Substitutions in a nanobody against a fungal stress-response A/B barrel protein

The target is a stress-response A/B barrel domain-containing protein from Sordariomycetidae, possibly just one domain of it.

Target sequence: MVGQTLIHRVTMFKIPAPENQKKLLAAYEQLAKDQAKDGKPYIPFICAGAAYEDARSKGYTVVAKTEFYNLEDMAFYDKECAAHAALKKTAATLGVSEPPLTVYFSGEPLLNLTGTAPAS

Starting nanobody, numbered sequentially along the chain: QVQLVETGGGLVQAGGSLRLSCAASGSTSDILFMGWFRQAPGKEREFVATINLISDSTYYADSVKGRFTISRDNGKNMVYLQMHSLKPEDTAIYYCAAVDDFSWMDAEGADYWGQGTQVTVSS

Backbone model:
């Protein structure tokens, strides 16, 4: 592939207890610190947060957004990444009430007005 | 690699009980869920029950809630499906499955499968 179109991935969890939501967010912070492929960071973007209260959320309470350079890196994330395996084991203790919803797609930003600001 | 072996299938009369066992061997340290799917003749493989090997939380298909109980031994090597109040509609091949992520209700998400054991419920 000559150019790189990032793979965007969203995972949404149903975790009713706020204390457990905070623990999952901390696990995503640890993932960001520890993620490695061949000893190097390979995930260019990770963001996670507790969902705001809204009826349209359908009971989803934690959302994580990750980006990968390609599908091979996402497959490594799912099957080989030790940091992600550790996150999954932590998440398994947190009262996930049903399977998380995961979607992923490729695409360039159609608009990004906030990403050009100087570091401030 | 993980290998799964089911035992305990057989013929039982409606209203009867049966207990299935699944023995797991190999590299089981990353397995998060173990459970059961079933496939009736001419139908798709469907979720029955699963147990979270980390927390012991259990999950059941609506069609079996209150009649089936999933459990495991302390060593994580054996998972059991205790079936009570069996109906002819429960007749199927029952498959043990293991997953290393959170896709425990989806047959396409399972990483490892047993060979299956036949359960036949006569009227």
């Amino acid at each position: 592939m000559v150019g790189q179109t990032l793979i965007h991935r969203v995972t949404m969890f149903k975790i009713p207890a706020p204390e457990n939501q905070k623990k999952l967010l901390a696990a995503y912070e640890q993932l960001a610190k520890d993620q490695a492929k061949d000893g190097k960071p390979y995930i260019p973007f990770i963001c996670a947060g507790a969902a705001y209260e809204d009826a349209r959320s359908k009971g989803y309470t934690v959302v994580a957004k990750t980006e990968f350079y390609n599908l091979e890196d996402m497959a490594f994330y799912d099957k080989e990444c030790a940091a992600h395996a550790a996150l999954k084991k932590t998440a398994a203790t947190l009262g996930v009430s049903e399977p998380p919803l995961t979607v992923y797609f490729s695409g360039e930003p159609l608009l990004n007005l906030t990403g050009t600001a100087p570091a401030s | 690699q993980v290998q799964l072996v089911e035992t305990g299938g057989g013929l039982v009369q409606a209203g009867g009980s049966l207990r299935l066992s699944c023995a797991a061997s190999g590299s089981t340290s990353d397995i998060l869920f173990m459970g059961w799917f079933r496939q009736a003749p001419g139908k798709e493989r469907e979720f029955v029950a699963t147990i979270n090997l980390i927390s012991d939380s259990t999950y059941y298909a609506d069609s079996v809630k209150g009649r089936f109980t999933i459990s495991r031994d302390n060593g994580k090597n054996m998972v059991y499906l205790q079936m009570h109040s069996l109906k002819p509609e429960d007749t199927a091949i029952y498959y043990c499955a293991a997953v290393d992520d959170f896709s425990w209700m989806d047959a396409e998400g399972a990483d490892y499968w047993g060979q299956g054991t036949q359960v036949t419920v006569s009227s």

All structures and binding effects described here are predicted by computation, and none has been measured experimentally.

The first mutant, N52Y+D111Y, is expected to reduce affinity. In the parent, Asn52 in CDR2 hydrogen-bonds to the backbone of target Ala92, and Asp111 in CDR3 forms a salt bridge with target Lys79. The mutant docks differently: Tyr52 bonds to the target's Val96 backbone and lies against Glu98 and Pro99, while Tyr111 finds no lasting partner. Either the added bulk or the lost charge could be responsible. The starting design remains the parent.

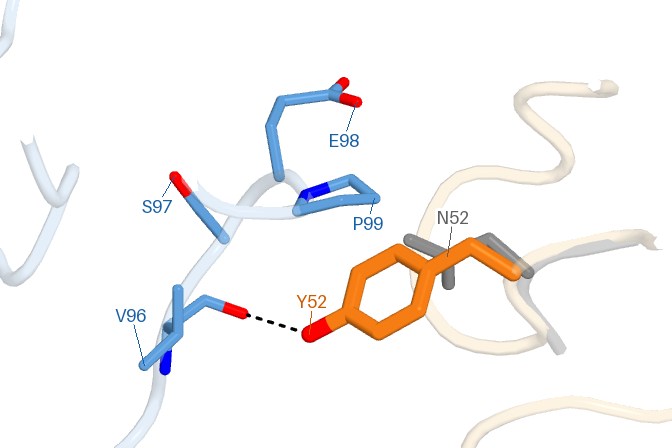
N52Y near target Val96, Ser97, Glu98 and Pro99, with the old binder laid onto the new pose; old side chains are gray, new ones orange and target residues blue. Each close-up shows one of several predicted models, with close polar atoms joined by dashes; the text goes by what most predictions agree on, which may be fewer bonds.

With I54T+D100F, predicted affinity falls sharply. Ile54 in CDR2 normally rests on Ala92 in a target helix, while Asp100 in CDR3 pairs with target Lys79 and makes a backbone hydrogen bond to Lys88. The mutant makes a greasy contact more polar and replaces a charge with a large ring. It yields no reliable complex, and the two effects cannot be separated.

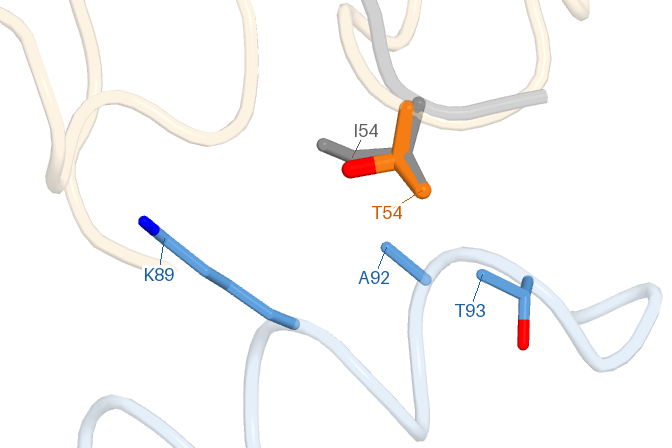
I54T beside target Lys89, Ala92 and Thr93.

F102V+W104V is predicted to be strongly deleterious. Both positions are in CDR3. Phe102 sits between the target's helix (Lys88, Ala91, Ala92) and the following loop (Val96, Pro100), and Trp104 covers Glu98 and Pro99 on that loop. Valine is still hydrophobic but probably too short to cover these surfaces, and the model cannot place the mutant with confidence.

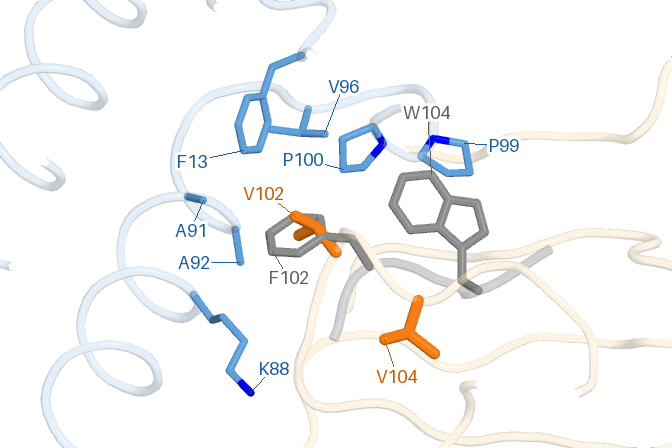
F102V and W104V with target Phe13, Lys88, Ala91, Ala92, Val96, Pro99 and Pro100.

S29T+D101N is expected to reduce affinity greatly. Ser29 in CDR1 reaches target Lys89 through a backbone hydrogen bond, and Asp101 in CDR3 only grazes target Lys88. Both substitutions look mild, so these contacts do not explain why no dependable binding mode emerges.

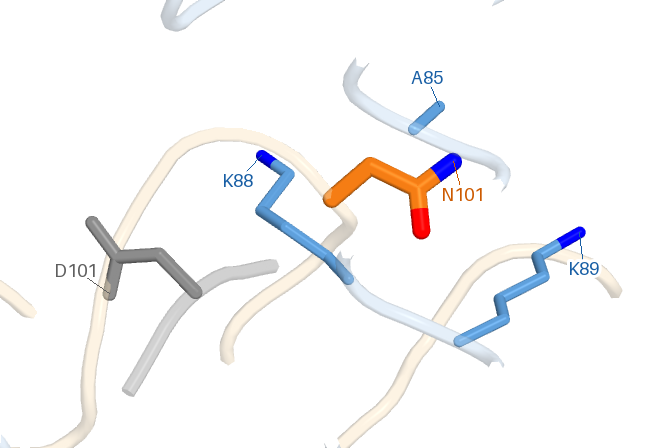
D101N near target Ala85, Lys88 and Lys89, with the mutant laid onto the parent's pose.

For F102Y, predicted affinity drops steeply. The only addition is a hydroxyl on the ring that nestles among target Lys88, Ala91, Ala92, Val96 and Pro100, yet the docking becomes uncertain. The likely reading is that this largely nonpolar pocket has neither room nor a partner for a polar tip.

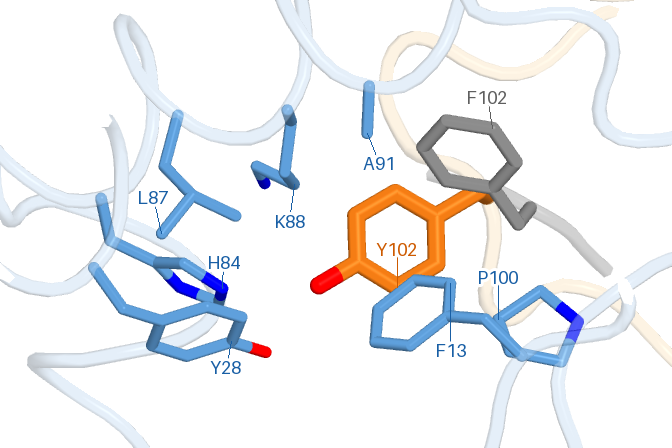
F102Y among target Phe13, Tyr28, His84, Leu87, Lys88, Ala91 and Pro100.

N52D+I54P is predicted to be highly deleterious. Both CDR2 residues contact target Ala92 in the parent. Aspartate cannot donate a hydrogen bond as asparagine does, and proline removes a backbone NH and constrains the loop. Either could explain the lack of a trustworthy pose. The starting design is still the parent.

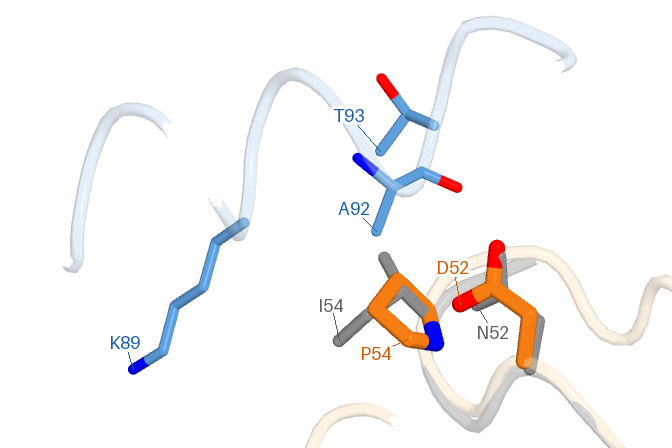
N52D and I54P near target Lys89, Ala92 and Thr93, with the mutant laid onto the parent's pose.

S29E+Y59F is expected to enhance affinity. Glu29 keeps the backbone hydrogen bond to target Lys89. In CDR2, Phe59 gives up the tyrosine's hydrogen bond to the target Val96 backbone and only brushes Val96 and Ser97. The contacts alone do not explain a gain, though an acid near a lysine or one less hydroxyl to desolvate might help. This mutant becomes the parent.

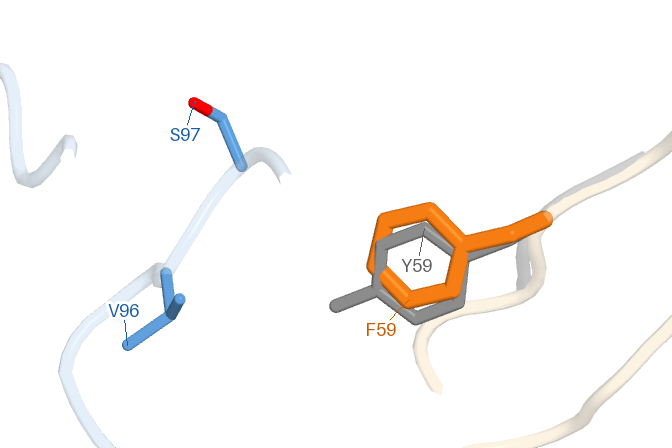
Y59F beside target Val96 and Ser97.

E29D is predicted to be neutral. The shorter acid makes the same hydrogen bond to target Lys89, as one would expect of a contact that runs through the backbone. The parent keeps Glu29.

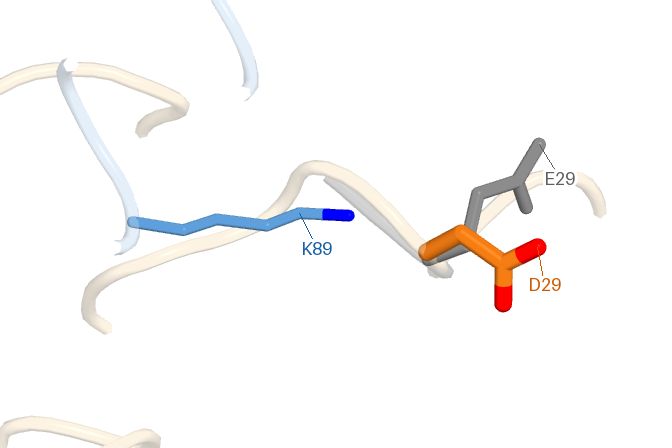
E29D beside target Lys89.

With D30N, predicted affinity hardly moves. Asp30 in CDR1 forms a salt bridge with target Lys89, and Asn30 replaces it with a hydrogen bond. A polar partner seems to be enough for this lysine, at least with Glu29 next door. Asp30 stays.

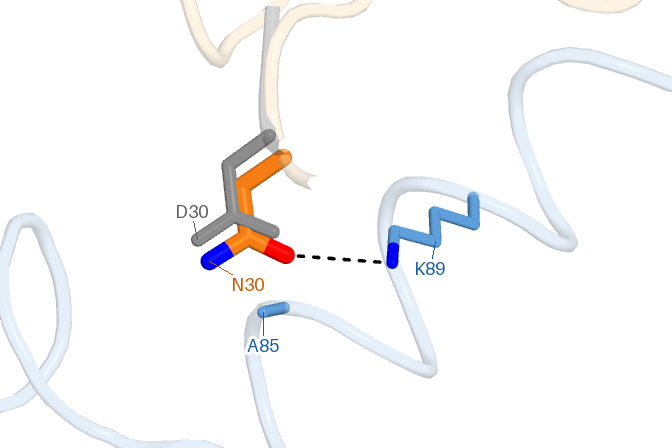
D30N with target Ala85 and Lys89.

Predicted affinity rises with M105D. Met105 in CDR3 lies against target Pro99, which Asp105 scarcely reaches. Meanwhile, the binder's Phe59 and Trp104 both settle onto target Ser97. Possibly a smaller, water-friendly side chain lets these rings seat better on the loop. The new parent carries S29E+Y59F+M105D.

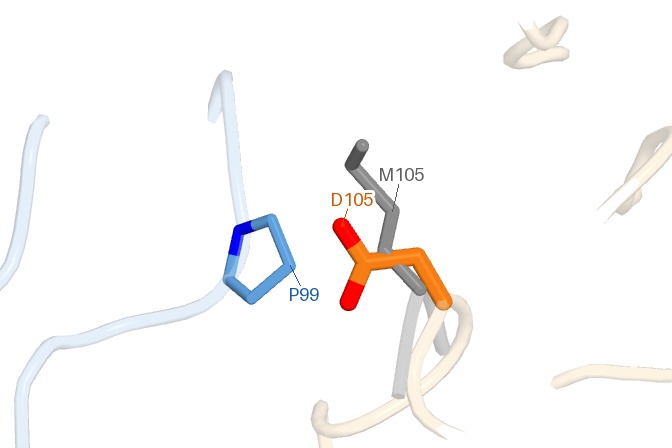
M105D beside target Pro99.

E29D+S103N is expected to leave affinity about the same. Asp29 retains the backbone bond to target Lys89, and Asn103 in CDR3 grazes target Pro99, where serine had no steady contact. The binder's Asp101 now leans on target Lys88 but also approaches the like-charged Asp78, so small gains and costs may cancel. Neither substitution is kept.

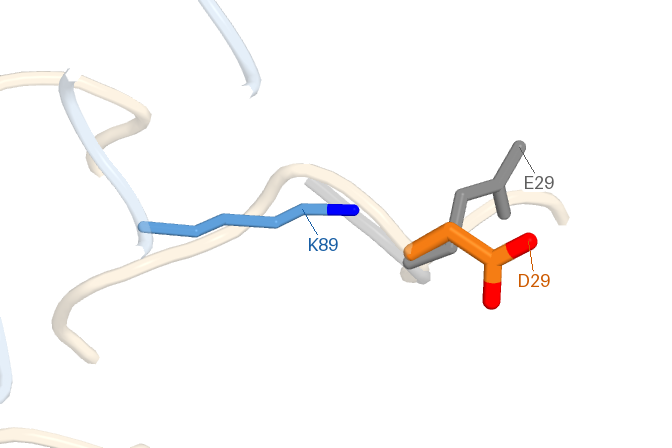
E29D beside target Lys89.

D100S+D105E is predicted to be neutral. Ser100 loses the salt bridge with target Lys79 but keeps the backbone bond to Lys88. The longer Glu105 regains packing on target Pro99, while binder Trp104 loses its contact with Ser97. The Asp100 salt bridge therefore looks dispensable here, although Glu105 could be compensating. The parent is unchanged.

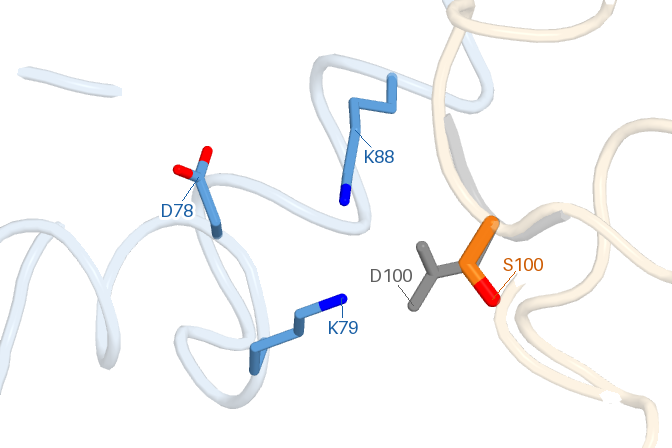
D100S with target Asp78, Lys79 and Lys88.

For E29S+D30N, predicted affinity stays roughly level. Both CDR1 acids are gone, yet Ser29 and Asn30 still hydrogen-bond to target Lys89. Charge appears unnecessary here, which suggests, without isolating it, that Y59F drove the earlier gain from S29E+Y59F. The parent keeps both acids.

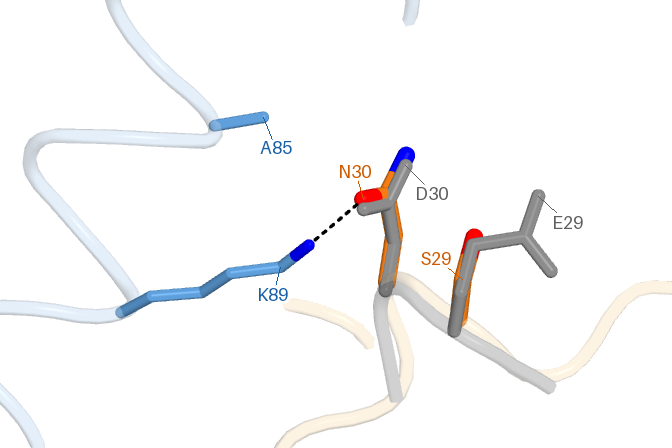
E29S and D30N with target Ala85 and Lys89.

I54V is expected to have little effect on affinity. Valine is one carbon smaller but rests on target Ala92 just as isoleucine does, so a modest hydrophobic group seems sufficient. Ile54 is retained.

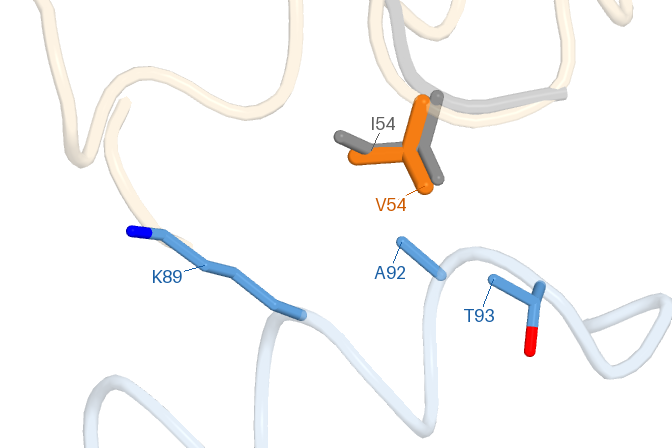
I54V beside target Lys89, Ala92 and Thr93.

D101N on its own is predicted to be neutral, and is not carried forward. Like aspartate, asparagine makes only glancing contact with target Lys88. This casts suspicion on S29T, or on the combination, in the earlier S29T+D101N mutant, though that had a different parent.

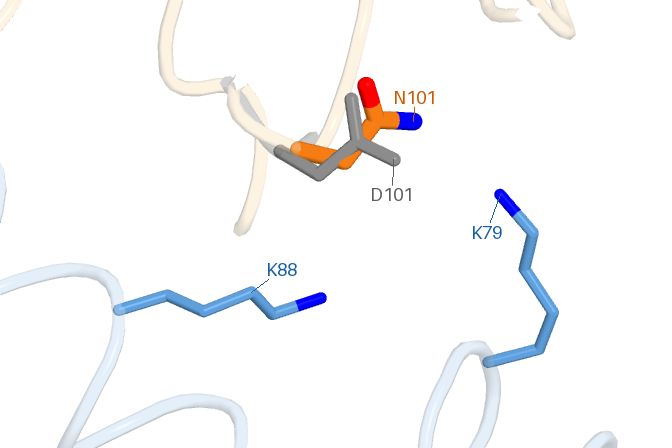
D101N with target Lys79 and Lys88.

With F102E+D105R, predicted affinity falls a long way. Glu102 keeps only target Pro100 from the pocket that phenylalanine filled. Arg105 lies on target Pro99, but the binder's Asp100 loses its salt bridge to Lys79 and Trp104 leaves Ser97. A charge at the nonpolar site is the probable culprit, although the arginine may contribute. The parent stands.

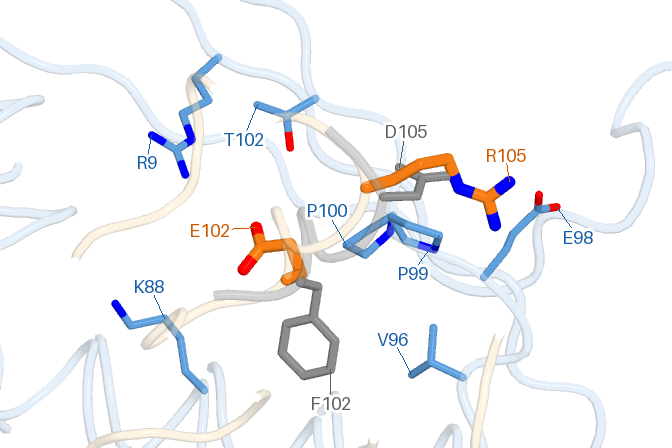
F102E and D105R with target Arg9, Lys88, Val96, Glu98, Pro99, Pro100 and Thr102.

D101V+D105N is expected to reduce affinity severely and is discarded. In the parent these aspartates only skim target Lys88 and Pro99, respectively, so direct contacts do not account for the loss of a credible pose. A beta-branched valine right before Phe102 might distort CDR3, but that is a guess.

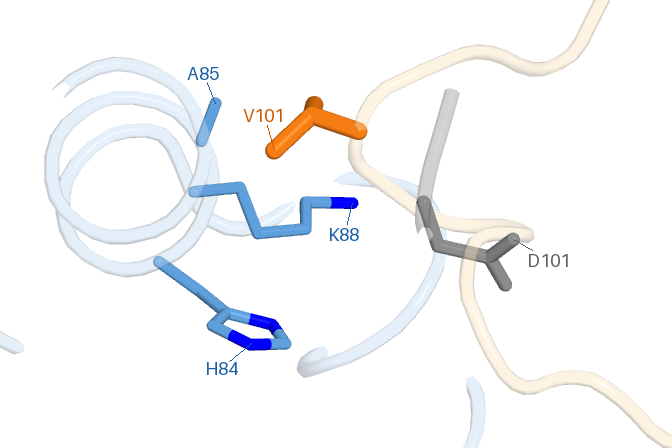
D101V near target His84, Ala85 and Lys88, with the mutant laid onto the parent's pose.

F59Y+F102K is predicted to be very deleterious. It restores the hydroxyl on the ring that contacts target Ser97 and swaps the pocket-filling phenylalanine for a flexible cation beside target Lys88. No convincing complex results. Since the starting design docked with Tyr59, Lys102 is the likelier cause.

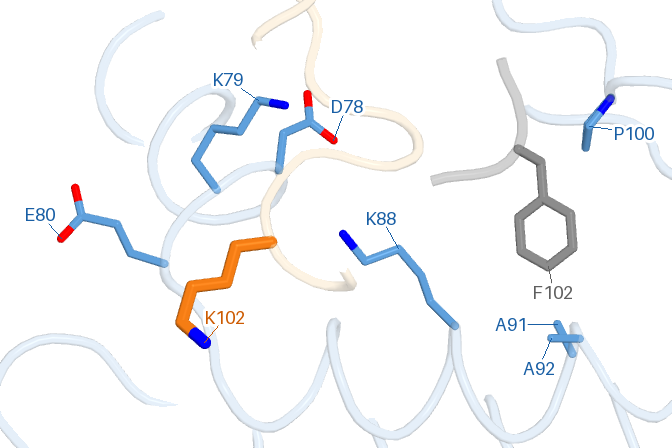
F102K with target Asp78, Lys79, Glu80, Lys88, Ala91, Ala92 and Pro100, with the mutant laid onto the parent's pose.

The best design overall is therefore S29E+Y59F+M105D, with a confidently modelled interface and higher predicted affinity than the start.

Final sequence: QVQLVETGGGLVQAGGSLRLSCAASGSTEDILFMGWFRQAPGKEREFVATINLISDSTFYADSVKGRFTISRDNGKNMVYLQMHSLKPEDTAIYYCAAVDDFSWDDAEGADYWGQGTQVTVSS

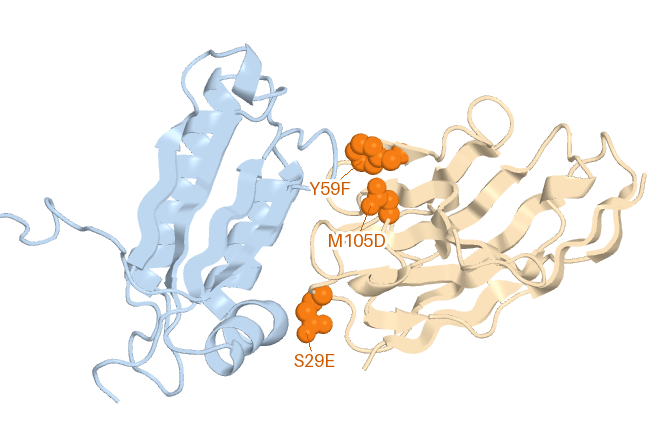
The whole final complex, with the target pale blue, the binder pale orange and side chains that differ from the start as orange spheres.

Above all, the predictions favor phenylalanine at binder position 102, between the target's Lys88 to Ala92 helical stretch and its Val96 to Pro100 loop. Every mutant that replaced it fared far worse, including the single substitution to tyrosine. Along that loop, they favor Trp104 over Ser97, Glu98 and Pro99, Phe59 against Ser97, and an acid rather than methionine at 105. At target Ala92, the favored partners are a hydrogen-bond donor, Asn52, and isoleucine or valine at 54, although position 52 was never changed alone.

The target's lysines seem less demanding. Lys89 accepts neutral or acidic polar residues at binder positions 29 and 30, with Leu32 packed against it and Lys88. Lys79 pairs with the binder's Asp100 and Asp111, and the first can be serine, at least alongside Glu105. The predictions argue most firmly against smaller, polar or charged replacements for Phe102. They also advise caution with threonine at 29, valine at 101, proline or threonine at 54, and large rings at 52, 100 or 111, though each of these was seen only in a double mutant.